The target was a Bacteroidota protein containing a type I restriction enzyme HsdR N-terminal domain, and the sequence used may represent just one domain of it.

Target sequence: MNGDGATLDLPDHGLKTKHGPDGPLVFDPARRKWVALTPEEWVRQHFLAHLVYDLGCPLALIGVEQSLRLNGRAKRADIVVHDREGSPLLLVECKAPGVRLDRSVFEQAARYNVVFHVRYLIVTNGRTHYCCLVDHEQGAVTFLPRLPDYATMGSARA

Starting sequence of the 91-residue minibinder: MEVIERLFEALEEEKEEEPESEEFIDEIIEILENVQEAIEKGKFDEELKRNLRILRYLLAILFGLGNPESEVLKDIDRLRREVREMARESQ

Co-folded model of the target and the binder:
């Protein structure tokens, strides 16, 4: 399955695409550059648009493919949304639409979250989503059918 | 402690049933081993508290999706209560 033209269970916000010298490209407004339009990137860009336009996440507070260090090794998170204080609030892991989401994808995101300490965690292939709210003080996890809007995410302070 | 033995058993069983989660489960087992050691040594410090929080979180990810009444989650919650009691008695 290619990334362009695949049907997703995400709103269509008119992503910018073009043909580049090495294949199709999509514009990433968070990284402010054209990137290769792969099936996974198609999901990532649709989800980024959803965060901004449907959930009200400020684009300036979103990092895409953000590097982090875990046990001295560099790891890259797909999308990180920060709260107004600049702390990580939401972690998104994206997979291509043809990839079945299984527990191991969610487990990978959970391992990153030991370091990031985000309140909201979601894995998505653009058709299926698994979402949870994490209370790190209690170690409590509440599984959610969908993310709330940015204002709600930021107000869940303990 | 009987609850710790049940947690190890549940993790080993899950590792046999879900081989793609083996690395994740092994990390949880290592944390549980550290918790067990701290309890045996009577070392009720901030590291133990942190490890119990991480353990609860990772077990919820592993066992809690679609299963809010998981016996594993009841067991880790019981372990945390027992450790709090032991820590109070050590004062």
């Amino acid at each position: 399955m290619n990334g362009d033209g695949a049907t997703l269970d995400l709103p269509d916000h008119g992503l910018k695409t073009k043909h580049g010298p090495d294949g199709p490209l999509v514009f990433d407004p968070a990284r402010r550059k054209w990137v290769a339009l792969t099936p996974e990137e198609w999901v990532r860009q649709h989800f980024l648009a959803h965060l901004v336009y449907d959930l009200g996440c400020p684009l300036a507070l979103i990092g895409v493919e953000q590097s982090l260090r875990l046990n001295g090794r560099a790891k890259r998170a797909d999308i990180v949304v920060h709260d107004r204080e600049g702390s990580p609030l939401l972690l998104v892991e994206c997979k291509a639409p043809g990839v079945r989401l299984d527990r191991s994808v969610f487990e990978q995101a959970a391992r990153y979250n030991v370091v990031f300490h985000v309140r909201y965690l979601i894995v998505t292939n653009g058709r299926t989503h698994y979402c949870c709210l994490v209370d790190h003080e209690q170690g409590a996890v509440t599984f959610l059918p969908r993310l709330p809007d940015y204002a709600t995410m930021g107000s869940a302070r303990a | 402690m009987e609850v710790i033995e049940r947690l190890f058993e549940a993790l080993e069983e899950e590792k046999e049933e879900e081989p793609e989660s083996e690395e994740f489960i092994d990390e949880i087992i290592e944390i549980l081993e550290n918790v067990q050691e701290a309890i045996e040594k009577g070392k009720f410090d901030e590291e133990l508290k942190r490890n119990l929080r991480i353990l609860r979180y990772l077990l919820a990810i592993l066992f809690g999706l679609g299963n809010p009444e998981s016996e594993v989650l009841k067991d880790i919650d019981r372990l945390r209560r027992e450790v709090r009691e032991m820590a109070r008695e050590s004062q």

The site combined a helical stretch of the target, R103 to V114, with neighbouring strands and the loop from H136 to Q138. F106, A110, V114, V134, V141 and F143 offered a hydrophobic surface, bordered by charged R103, E107, R111 and E137. The binder met it mainly with helices 2 and 3 and the loop before helix 2.

All structures and binding outcomes here came from computation, and none from measurement. Each mutant was built on the working design, the best up to that point, and compared with it.

With I61A, the predicted complex was less stable than the starting one. In binder helix 3, I61 had rested against target F106, E107, A110 and V141. Alanine removes most of that side chain, probably leaving a gap, although the mutant could not be placed reliably on the target.

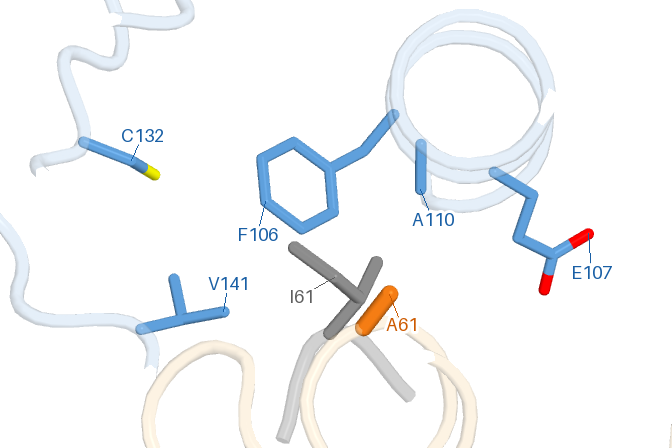
I61A beside target F106, E107, A110 and V141, with the old side chain in gray, the new one in orange and target residues in blue. These views use one predicted model apiece and draw its polar contacts as dashes; the text follows the consensus of the predictions, so the two can differ.

A60M was a step backward in predicted binding. Like alanine, methionine at this helix 3 position touched target V141, but the binder's I61 lost its own contact with that valine. The longer side chain may have crowded its neighbour, despite a new salt bridge between binder E23 and target R73.

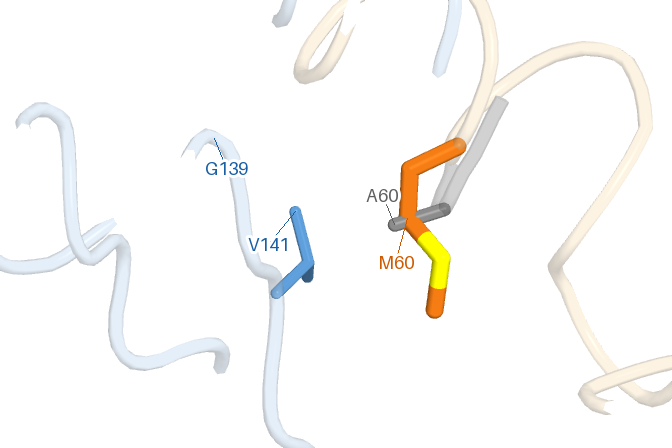
A60M with target G139 and V141.

The modelled interaction lost strength with L62Y. L62, also in helix 3, had made a backbone hydrogen bond with target R103. Tyrosine has the same backbone, so its bulky ring was the likelier problem, but there was no dependable bound structure to confirm this.

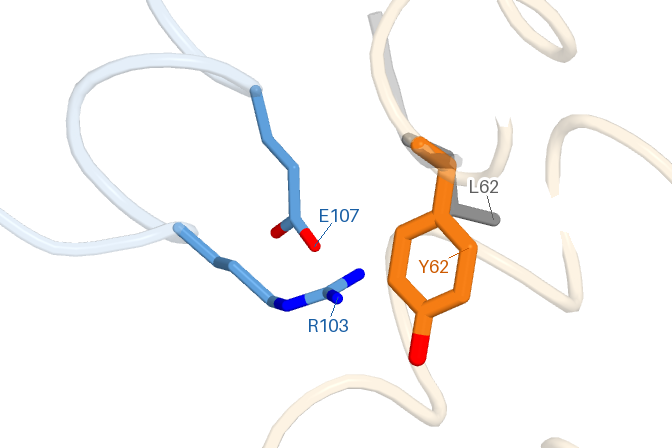
L62Y with target R103 and E107.

When R53Y was introduced, predicted binding weakened. R53 in helix 3 had lain against target E137, and the mutant's placement was uncertain. A rigid aromatic ring may suit that acidic loop less well than a flexible polar chain.

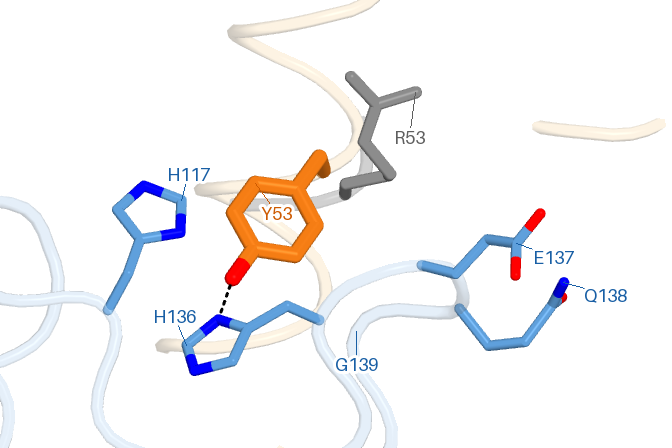
R53Y near target H136, E137 and Q138.

The Y57D mutant was predicted to associate far less readily than the working design. From helix 3, Y57 had contacted target A110, V114, V134, G139 and V141, hydrogen bonding to N113 and to the backbones of A110 and G139. No convincing complex emerged with aspartate, which would put a short, charged group on a largely nonpolar surface.

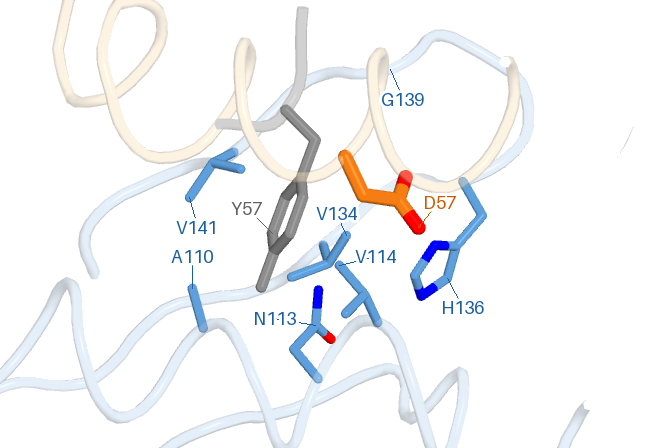
Y57D among target A110, N113, V114, V134 and V141.

With I61S installed, the binder was expected to be far inferior, and its binding mode was unresolved. Serine is small and polar, and presumably could not replace isoleucine against target F106, A110 and V141. The starting sequence was still the working design.

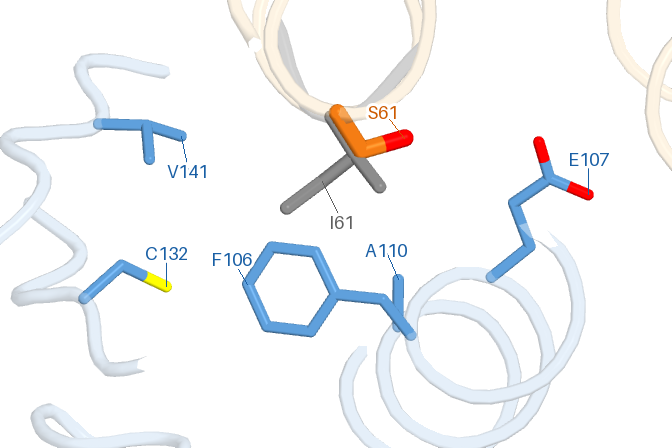
I61S laid onto the earlier design's pose, with target F106, E107, A110 and V141.

Carrying E18S, the modelled complex appeared far more stable. In the binder loop after helix 1, a salt bridge to target R103 became a serine hydrogen bond to the same arginine, and binder E20 no longer sat close to target D102. The likely benefit was holding on to R103 while easing repulsion between acidic groups. E18S joined the working design.

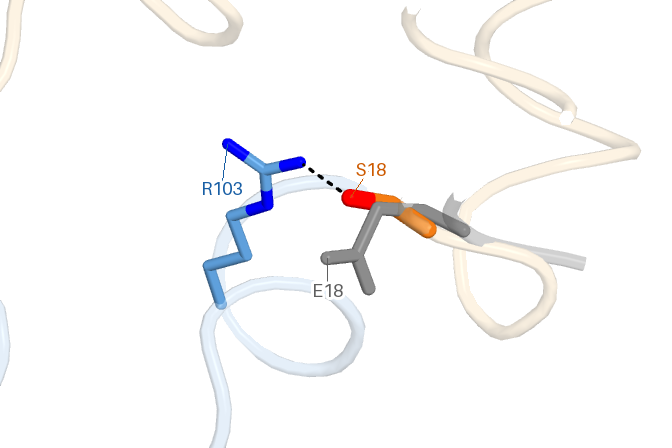
E18S with target R103.

R56N was neither a gain nor a loss in predicted binding. The helix 3 arginine had leaned on target G139, whereas asparagine hydrogen bonded to that glycine's backbone. One contact seemed to compensate for the other, and R56 stayed.

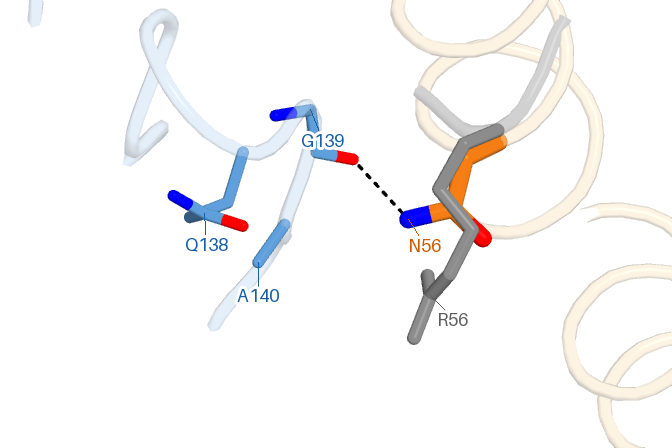
R56N with target Q138, G139 and A140.

The R53Q mutant's computed interaction lost strength against the working design. Glutamine kept the contact with target E137 and added a hydrogen bond to it. Elsewhere, binder L62 gained contact with target R103, while binder L65 left target Y130. These exchanges did not clearly explain the loss.

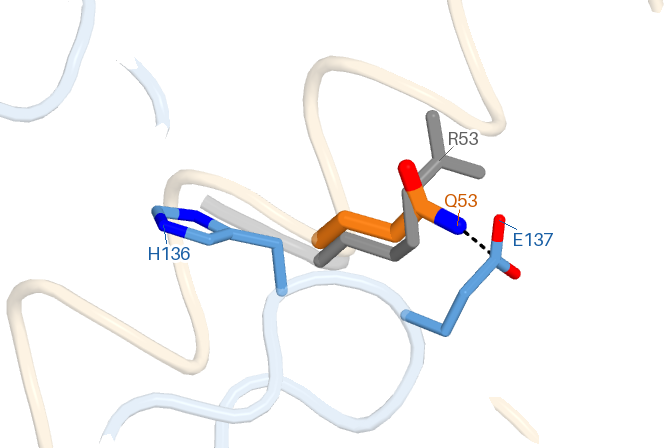
R53Q with target H136 and E137.

Introducing S21K greatly weakened predicted binding. This loop serine had hydrogen bonded to target E107. Lysine might seem a natural partner for glutamate, but the mutant found no well-defined placement. Perhaps it was too long for the spacing, or brought positive charge too near target R103.

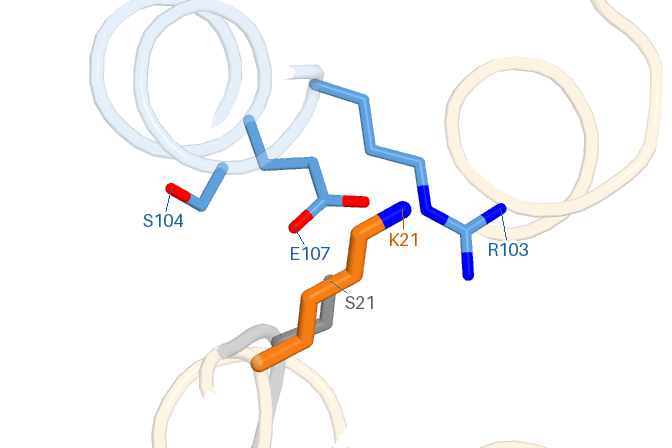
S21K laid onto the earlier design's pose, with target R103, S104 and E107.

The I61T mutant was predicted to associate more readily than the working design. Threonine kept the contacts with target F106, E107 and A110 but gave up V141. Around it, binder L58, L62 and L65 gained contacts with target A110, R103 and F106, respectively. Binder A60 and L65 lost target V141 and Y130, and binder Y57 lost its hydrogen bond to the target's A110 backbone. Unlike alanine or serine, threonine shares isoleucine's beta branch, which may have preserved enough shape while letting helix 3 resettle. I61T was carried forward with E18S.

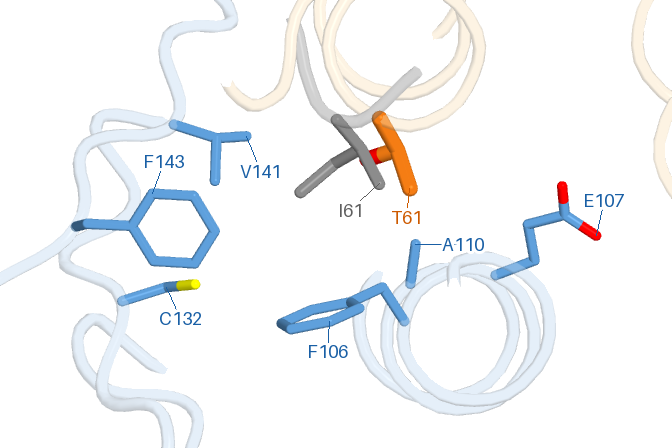
I61T among target F106, E107, A110, V141 and F143.

With Y57F installed, the binder was computed to be much poorer, and no trustworthy bound arrangement remained. Y57 had been touching target A110, N113, V134, G139 and V141 and hydrogen bonding to N113. Since phenylalanine lacks only the hydroxyl, that bond probably helped anchor the ring.

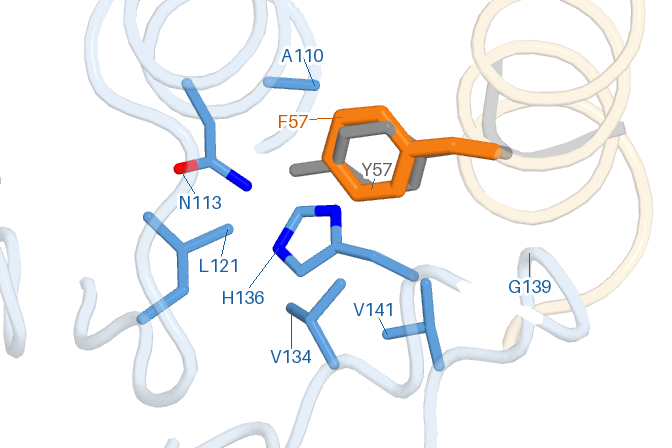
Y57F among target A110, N113, V134, G139 and V141.

Carrying R56N, now alongside I61T, the predicted complex was far less stable than the working design's. Arginine and asparagine both touched target G139 and hydrogen bonded to its backbone, so the local contacts explained little. Binder R53, Y57 and A60 gained packing, but binder E23 lost a salt bridge to target R73, L65 its contact with target F106, and R80 a hydrogen bond to the target's E137 backbone. Those wider losses may explain why a previously neutral mutation became costly.

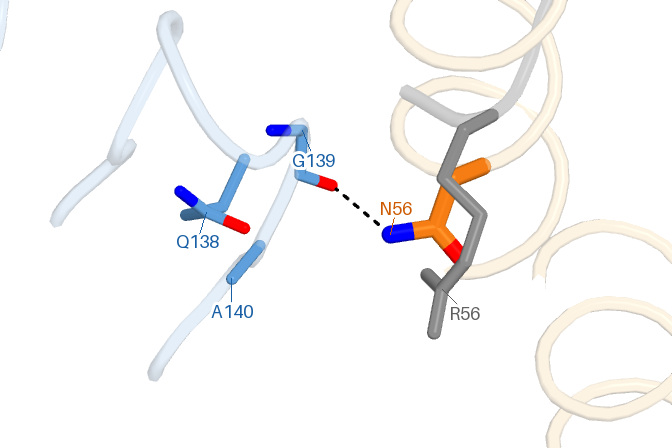
R56N beside target Q138, G139 and A140.

F24I was a large step backward in predicted binding. In helix 2, F24 had spanned target E107, A110 and R111, whereas isoleucine reached only E107 and R111. Binder T61 also lost target E107, and binder E23 and R80 lost their links to target R73 and E137. Extra packing by binder Y57, A60 and L65 apparently could not make up for the ring's reach.

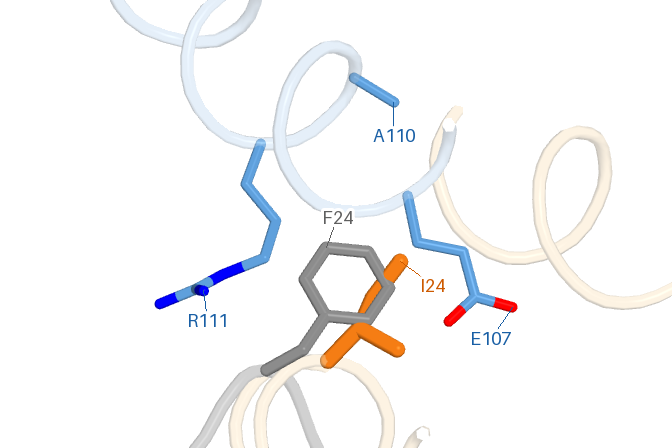
F24I with target E107, A110 and R111.

With R53Q, this time added to E18S and I61T, the modelled interaction gained strength. Glutamine lay against target E137 as arginine had, and binder Y57 gained a contact with target H136. The earlier attempt had lacked I61T, so the packing around threonine may have let a shorter residue 53 become useful. R53Q was kept.

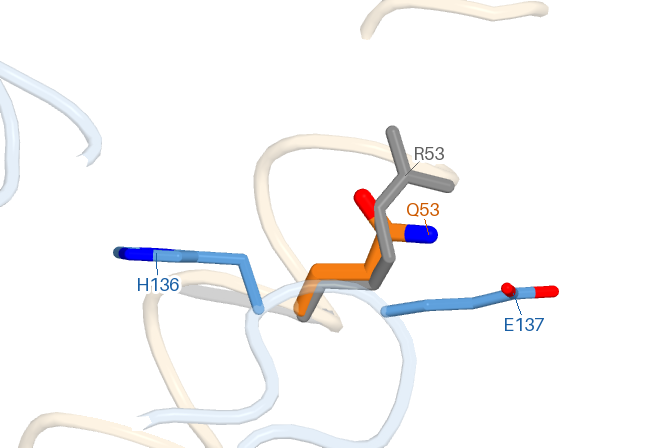
R53Q beside target H136 and E137.

The best design therefore carried E18S, R53Q and I61T. It was predicted to bind far better than the start, with a confidently modelled interface.

Final sequence: MEVIERLFEALEEEKEESPESEEFIDEIIEILENVQEAIEKGKFDEELKRNLQILRYLLATLFGLGNPESEVLKDIDRLRREVREMARESQ

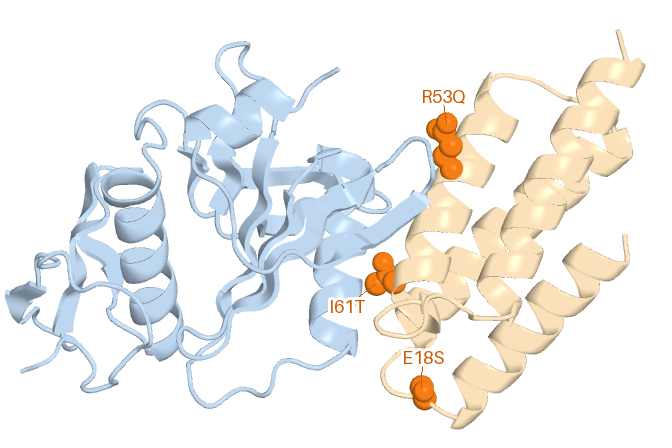
The whole final complex, with the target pale blue, the binder pale orange and the side chains that differ from the start as orange spheres.

For this target, the predictions favored a binder helix laid across the hydrophobic surface, with tyrosine at 57 supplying both a ring and a hydrogen bond to target N113. Binder position 61 did best with compact, branched threonine against target F106 and A110, and position 24 with phenylalanine reaching across target E107, A110 and R111. Binder I54, L58 and L65 added packing, and E14, E23 and E27 paired with the target's arginines, though none was tested by mutation.

At the rim, the predictions favored serines at binder positions 18 and 21, hydrogen bonding to target R103 and E107. Once T61 was present, they preferred arginine at 56 and glutamine at 53, choices worth rechecking whenever the core changes. They argued against replacing binder Y57, trimming 61 to alanine or serine, or introducing lysine at 21, isoleucine at 24, methionine at 60 or tyrosine at 53 or 62.